Engineer: The target is RelE, the mRNA-degrading endonuclease of the RelBE toxin-antitoxin system.

Target sequence: MSEWDWELTDTARRDFDGLDEHARDRIASKLNEIVTDEWRDPPDHLEPLQGTPHQKLRVGPFRLGCRTDRTEHVLYVLRIRKRGGDAYRSDDD

Starting nanobody binder: EVQLVESGGGLVQPGGSLTLSCAASGSLDELLVQAWYRQAPGKKRELVAEIPDSGYTFYMDSVKGRFTISRDNAKNSVYLQMNSLRAEDTAVYYCAAGENEDWFIHYTHWGQGTLVTVSS

Modelled complex:
Amino acid sequence: MSEWDWELTDTARRDFDGLDEHARDRIASKLNEIVTDEWRDPPDHLEPLQGTPHQKLRVGPFRLGCRTDRTEHVLYVLRIRKRGGDAYRSDDD
Amino acid sequence: EVQLVESGGGLVQPGGSLTLSCAASGSLDELLVQAWYRQAPGKKRELVAEIPDSGYTFYMDSVKGRFTISRDNAKNSVYLQMNSLRAEDTAVYYCAAGENEDWFIHYTHWGQGTLVTVSS
Repeated sequence: MSEWDWELTDTARRDFDGLDEHARDRIASKLNEIVTDEWRDPPDHLEPLQGTPHQKLRVGPFRLGCRTDRTEHVLYVLRIRKRGGDAYRSDDD
Repeated sequence: EVQLVESGGGLVQPGGSLTLSCAASGSLDELLVQAWYRQAPGKKRELVAEIPDSGYTFYMDSVKGRFTISRDNAKNSVYLQMNSLRAEDTAVYYCAAGENEDWFIHYTHWGQGTLVTVSS
């Protein structure tokens, strides 16, 4: 039975460690939900980005840059940023 | 002005090896060279290998186990060791560099390319 895991790169770990405990718990809980989803593999939870091989995952006010490996069954988190400073009500969703 | 300079391409027999190098030149504060792409004649450019962090590498399936990407952050340089070369690896190889973005890596600079020909 194929199980997925998630991992933080060195950059994403630094981002993650800079968050408060509530934010870290929320992000980890969402990642755990995604990798344990019986019906959809992690790539199906992610939004493709044009012009890059990476995908986006939204967790509340946070955005995660991601990449999946279907062979190793790992969701890699490449970085974590709060959606801040953008006050134009942009449709960045 | 920043330029990416690839080197190491050439003609090699099947089963042979080559090492490609790419260095950024010019005056920029933070330009990271992080990927290799290739384009075979008549085909779209495709990602070969990516190294967004020094401890993590990603490869297209057809080169896994044969190619190794590495990066020297102090020199802002990226290398591609290509082993067990096959005819289908024949292509112009491009290095790509990106600036750090808020939440993803966006490749904004590209080299002129170096030709790799694998033929008997």

Analyst: Every structure and binding effect discussed here is computed, not measured.

Engineer: In the first round, which way does valine in place of the binder's Phe58 shift affinity?

Analyst: Downward; predicted affinity drops. This CDR2 ring rests against the target's Arg67, Tyr76 and Leu78, and with valine no reliable pose emerges. Valine is probably too short to cover that patch. The starting design remains our reference.

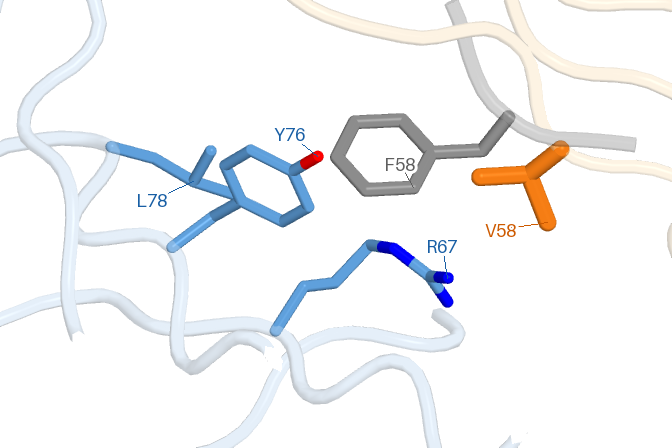
Valine (orange) in place of Phe58 (gray), with target Arg67, Tyr76 and Leu78 in blue. Only one of the repeated predictions is pictured each time, with dashes for its possible hydrogen bonds; the text goes by what most predictions agree on, which may be fewer bonds.

Engineer: Will glycine in place of Asp53 let the binder engage the target more strongly?

Analyst: No, less strongly, by prediction. This CDR2 aspartate hydrogen-bonds to the target's Thr9, Thr11 and Asp10 backbone. Glycine has no side chain to accept such bonds, which may explain why the binder's placement becomes uncertain.

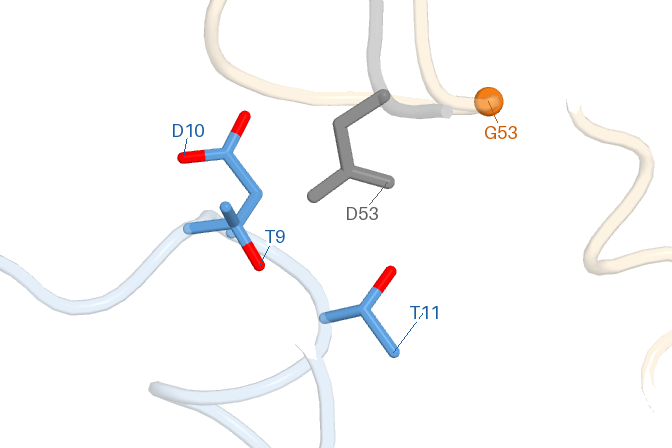
Glycine in place of Asp53, with target Thr9, Asp10 and Thr11.

Engineer: Is asparagine in place of the binder's Tyr56 favourable for binding?

Analyst: It is predicted to be unfavourable. The CDR2 tyrosine hydrogen-bonds to the target's Leu8 backbone and lies against its Thr9 and Tyr76. The variant has no dependable pose; asparagine is polar but probably lacks the necessary reach and surface.

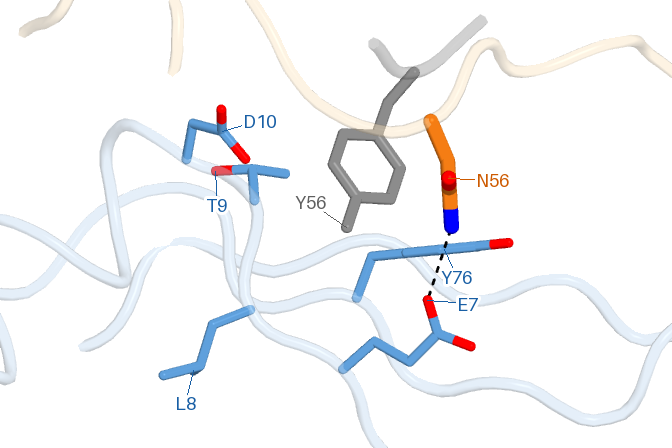
Asparagine in place of Tyr56, with target Leu8, Thr9 and Tyr76.

Engineer: What does asparagine in place of the binder's Asp53 do to complex formation?

Analyst: Complex formation is predicted to be disfavoured. Asparagine nearly matches aspartate in shape, yet gives no convincing complex. The hydrogen bonds to target Thr9 through Thr11 may need a charged acceptor, as is often preferred where a helix begins.

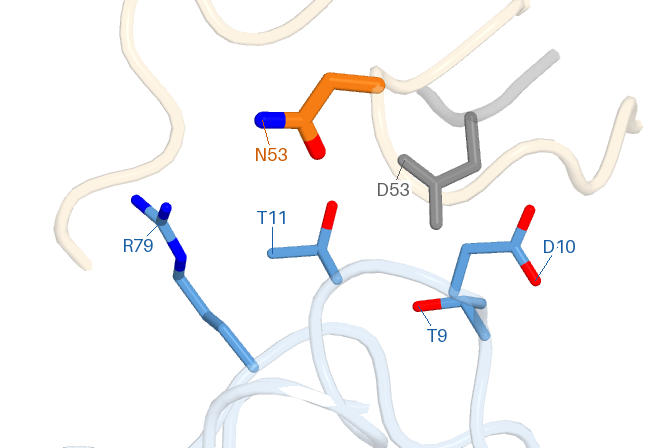
Asparagine in place of Asp53, overlaid on the reference pose with target Thr9, Asp10 and Thr11.

Engineer: Where does affinity go with aspartate in place of the binder's Tyr107?

Analyst: It is expected to fall. This CDR3 tyrosine only grazes the target's Pro53, and the variant cannot be placed reliably. So light a contact explains little, though a charge may be unwelcome beside proline's nonpolar ring.

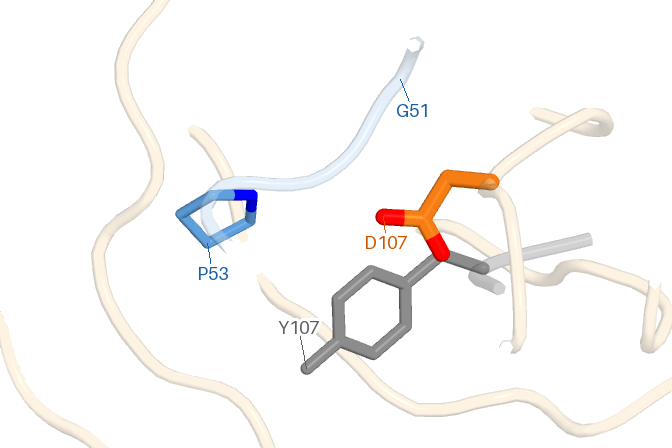
Aspartate in place of Tyr107, with target Gly51 and Pro53.

Engineer: Does the binder hold more tightly with asparagine in place of Phe58?

Analyst: No, the predicted hold is weaker. No clear arrangement replaces the packing against target Arg67, Tyr76 and Leu78. Smaller residues, both polar and nonpolar, have now lost here, suggesting that the broad ring matters.

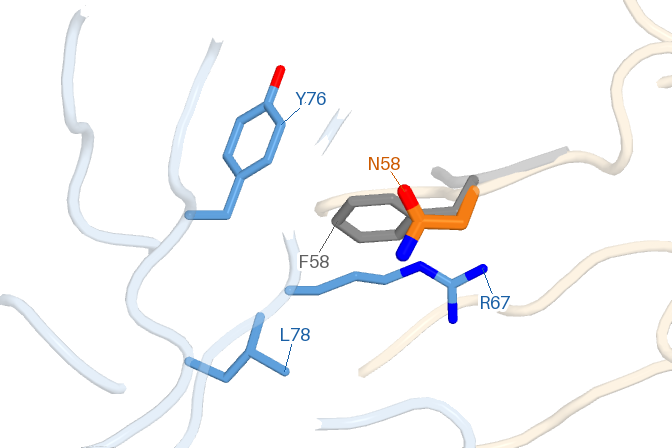
Asparagine in place of Phe58, overlaid on the reference pose with target Arg67, Tyr76 and Leu78.

Engineer: Is glutamate in place of the binder's Phe104 favourable or unfavourable?

Analyst: Unfavourable, as modelled. This CDR3 phenylalanine leans on the target's Leu49, whereas glutamate leaves the pose unresolved. A carboxylate is presumably a poor partner for that hydrophobic side chain.

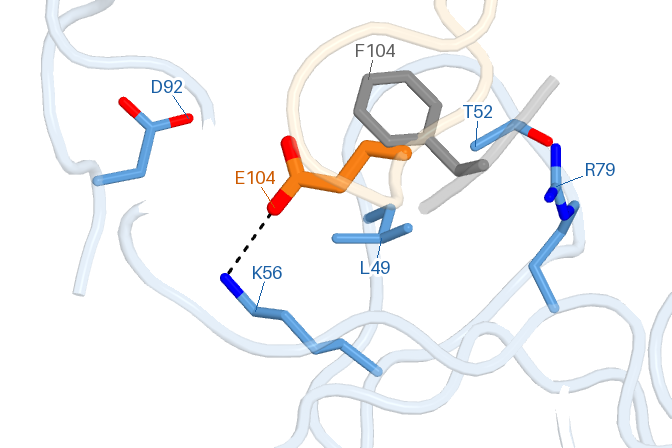
Glutamate in place of Phe104, with target Leu49, Lys56 and Arg79.

Engineer: How does glutamate in place of the binder's Ser54 affect complex formation?

Analyst: Formation is predicted to be favoured, and this becomes the reference. Both side chains merely brush the target's Asp10 from CDR2, so local contacts do not explain the gain. In the binder's CDR3, Trp103 now meets target Arg63, and the backbones of Asn100 and Ile105 hydrogen-bond to target Arg79 and His54, respectively.

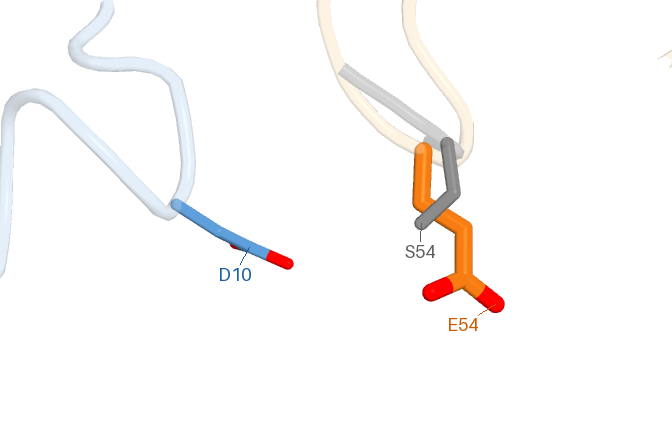
Glutamate in place of Ser54, with target Asp10.

Engineer: Which way does lysine in place of the binder's Glu50 move affinity?

Analyst: Sharply downward, in the prediction. This CDR2 glutamate forms a salt bridge with target Arg67 and both touches and hydrogen-bonds to target His54. Lysine yields no trustworthy pose, plausibly because it sets one positive charge against another.

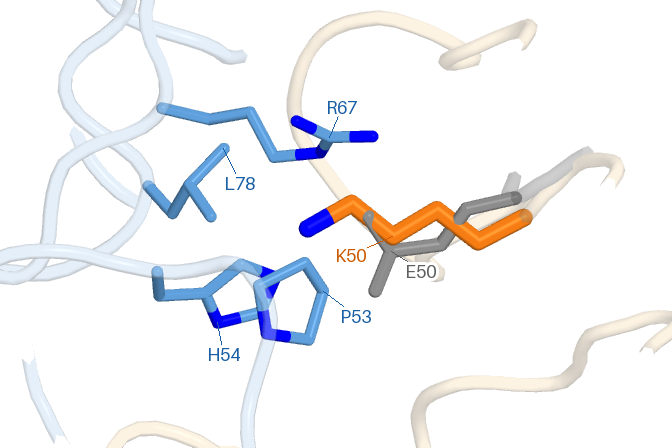
Lysine in place of Glu50, overlaid on the reference pose with target His54 and Arg67.

Engineer: Will phenylalanine in place of Tyr107 make the binder engage more strongly?

Analyst: Yes, stronger engagement is predicted, and the mutation joins the reference. The tyrosine had no persistent contact in the previous reference, while phenylalanine settles against target Thr52 and Pro53. Shedding the hydroxyl may make the ring easier to bury. The binder's Trp103 also moves from target Arg63 and Arg81 to His54 and Leu78, and its Phe104 trades target Leu49 for Gly65.

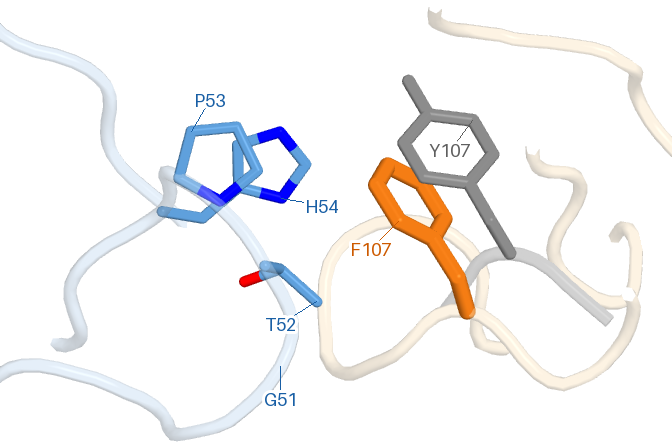
Phenylalanine in place of Tyr107, with target Thr52, Pro53 and His54.

Engineer: On this reference, is valine in place of the binder's Phe58 favourable?

Analyst: It is predicted to be strongly unfavourable. The ring here covers target Arg67 and Tyr76, and valine again leaves the placement uncertain. The gains elsewhere apparently cannot make up for that packing.

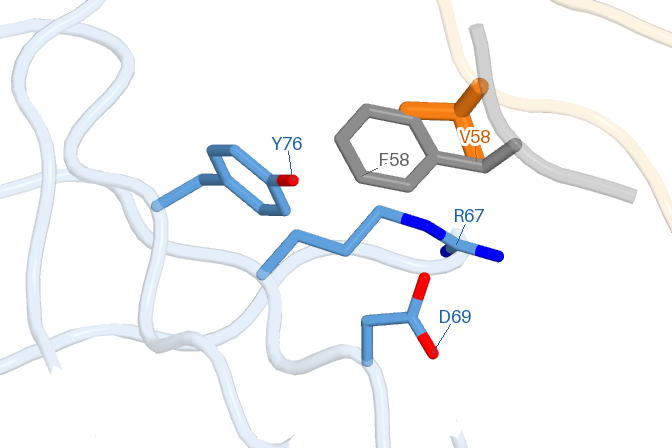
Valine in place of Phe58, with target Arg67, Asp69 and Tyr76.

Engineer: What happens to complex formation with leucine in place of the binder's Ile105?

Analyst: It is predicted to be favoured, so leucine enters the reference. Both residues skim target Leu49, Thr52 and Arg63 from CDR3, and a faint contact moves from target Gln50 to Lys56. Leucine's different branching may suit the loop, but the contacts offer no clear reason.

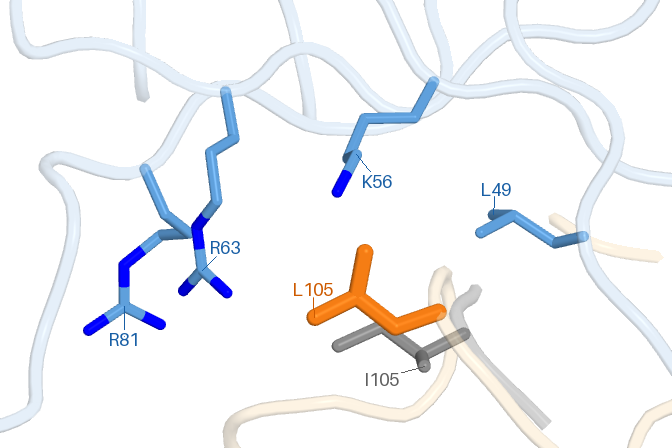
Leucine in place of Ile105, with target Leu49, Lys56 and Arg63.

Engineer: How does affinity shift with aspartate in place of the binder's Trp103?

Analyst: Predicted affinity drops steeply. This CDR3 tryptophan spans target His54, Leu78 and Arg79, and the variant finds no reliable fit. Aspartate could in principle pair with arginine, but probably cannot replace so much packing surface.

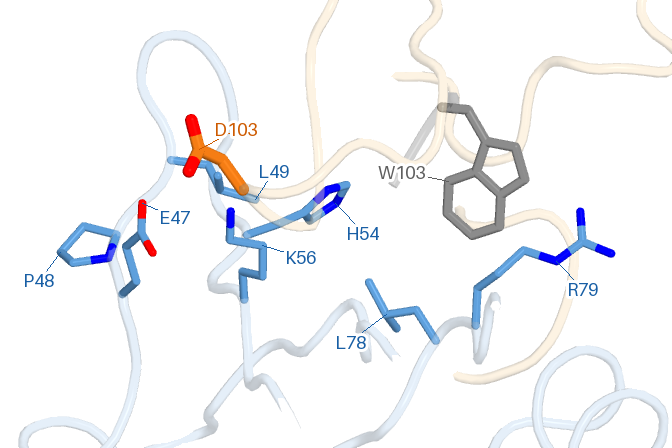
Aspartate in place of Trp103, overlaid on the reference pose with target His54, Leu78 and Arg79.

Engineer: Does phenylalanine in place of Pro52 strengthen the binder's grip?

Analyst: No, the modelled grip is far weaker. Either residue contacts target Leu78 from CDR2, but the pose shifts, perhaps to accommodate the bulk. The binder's Asp53 loses its packing against target Thr9 and approaches the like-charged target Asp10. Binder Glu50 and Trp103 lose packing against target Pro53 and His54, respectively. New contacts from binder Leu32 to target Thr11 and Arg79 apparently do not compensate.

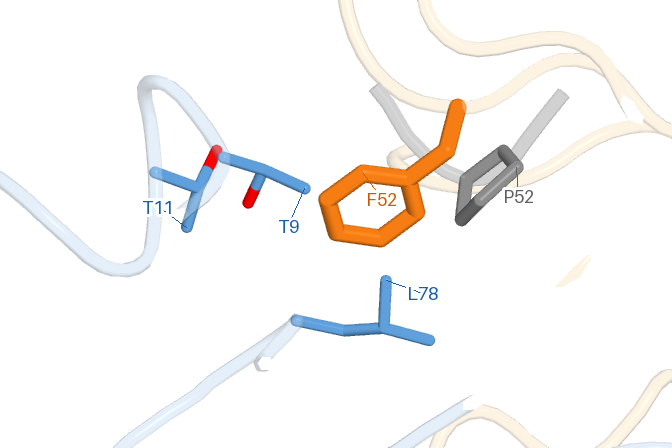
Phenylalanine in place of Pro52, with target Thr9, Thr11 and Leu78.

Engineer: Is asparagine in place of the binder's Glu54 favourable for binding?

Analyst: The prediction is highly unfavourable. The glutamate has no lasting target contact, yet asparagine leaves the complex poorly defined. Contacts do not explain this, though glutamate's advantage over both serine and asparagine could reflect longer-range charge effects.

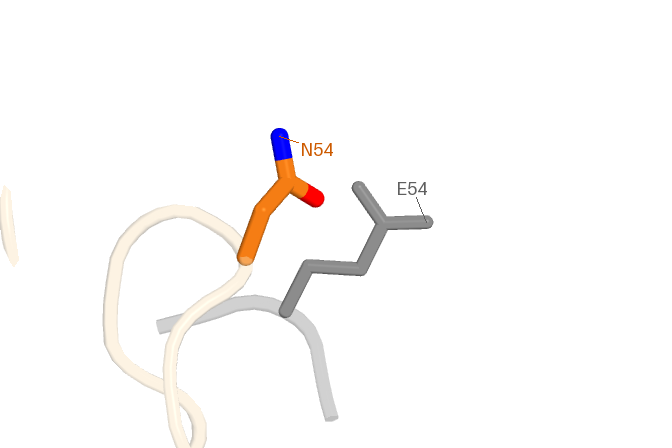
Asparagine in place of Glu54, with no target residue near enough to draw.

Engineer: What does glycine in place of the binder's Tyr56 mean for complex formation?

Analyst: Formation is predicted to be heavily disfavoured. In this reference, tyrosine hydrogen-bonds to target Glu7 and sits against target Thr9 and Tyr76. Glycine gives no credible pose, probably because it removes both ring and hydroxyl.

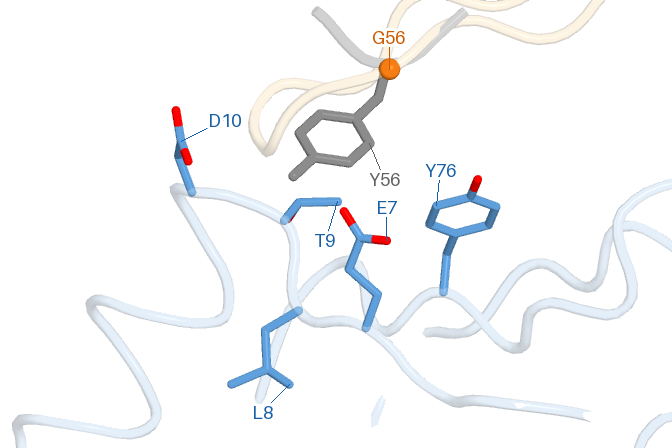
Glycine in place of Tyr56, overlaid on the reference pose with target Glu7, Thr9 and Tyr76.

Engineer: In which direction does aspartate in place of the binder's Asn100 take affinity?

Analyst: Downward, as computed. A glancing CDR3 contact with target Arg79 becomes packing and a salt bridge. However, binder Trp103 leaves target His54 and Leu78 for Arg63, Ile80 and Arg81, and binder Glu50 loses its packing against target Pro53. That rearrangement may cost more than the salt bridge earns.

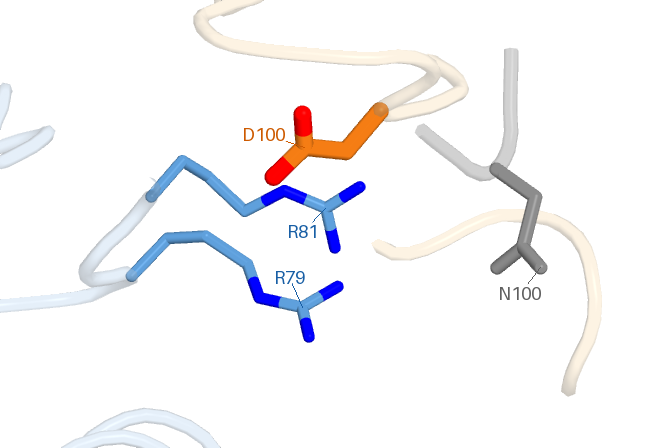
Aspartate in place of Asn100, with target Arg79 and Arg81.

Engineer: Will the binder engage more strongly with alanine in place of Leu105?

Analyst: No, far less strongly, by prediction. Leucine only lightly touches target Leu49, Thr52, Lys56 and Arg63, but alanine leaves no well-defined pose. Those contacts hardly explain such a loss; the larger side chain may help shape CDR3.

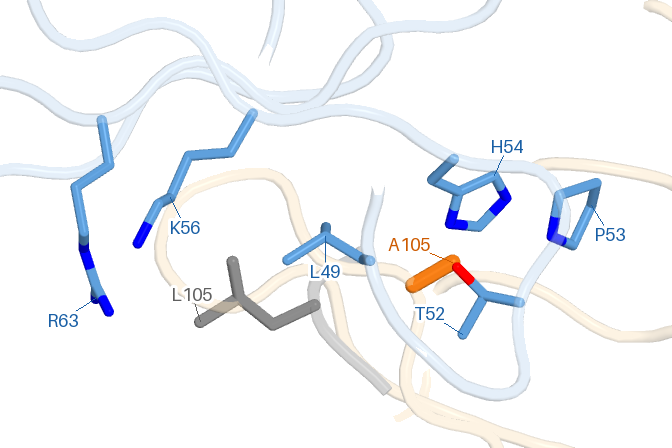
Alanine in place of Leu105, overlaid on the reference pose with target Leu49, Thr52, Lys56 and Arg63.

Engineer: Is tryptophan in place of the binder's Phe104 favourable or unfavourable?

Analyst: Neither; the prediction looks neutral, so the reference stands. Tryptophan keeps the backbone hydrogen bond to target His54 and the packing against Gly65, Arg79 and Arg81. It also reaches target Leu49, Lys56 and Arg63, while binder Leu105 closes onto Leu49. The site seems to accept either aromatic, with no benefit from the extra contacts.

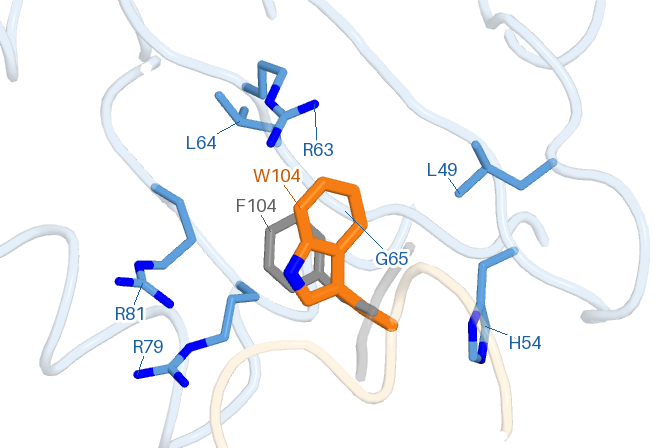
Tryptophan in place of Phe104, with target Leu49, His54, Arg63, Gly65, Arg79 and Arg81.

Engineer: Which design is best overall?

Analyst: The one with glutamate in place of Ser54, leucine in place of Ile105 and phenylalanine in place of Tyr107. It is predicted to bind far better than the start, with moderate confidence in the modelled interface.

Final sequence: EVQLVESGGGLVQPGGSLTLSCAASGSLDELLVQAWYRQAPGKKRELVAEIPDEGYTFYMDSVKGRFTISRDNAKNSVYLQMNSLRAEDTAVYYCAAGENEDWFLHFTHWGQGTLVTVSS

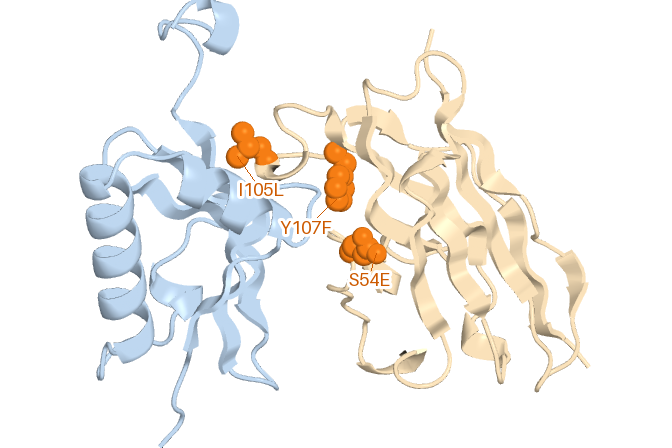
The final complex, with the target pale blue, the binder pale orange and its mutated side chains as orange spheres.

Engineer: What does this target want from a binder?

Analyst: The predictions favour precisely placed acids among aromatic rings. In the binder's CDR2, Glu50 pairs with target Arg67 and His54, and Asp53 hydrogen-bonds around target Thr9 to Thr11. Binder Tyr56 and Phe58 supply rings against target Tyr76 and its neighbours. Compact proline is preferred to phenylalanine at binder position 52, and glutamate is favoured at 54 despite lacking a steady contact.

In CDR3, they favour Trp103 against target His54, Leu78 and Arg79, either phenylalanine or tryptophan at binder position 104, leucine at 105, and Phe107 against target Thr52 to His54. Binder Glu101 forms a salt bridge with target Arg81, and framework Leu47 rests on target Pro53, though no round tests either.

The predictions argue against shrinking the aromatics or Leu105, swapping CDR3 rings for acids, and neutralising or reversing the CDR2 charges. They also caution against adding a contact, even a salt bridge, when existing packing is lost along with it.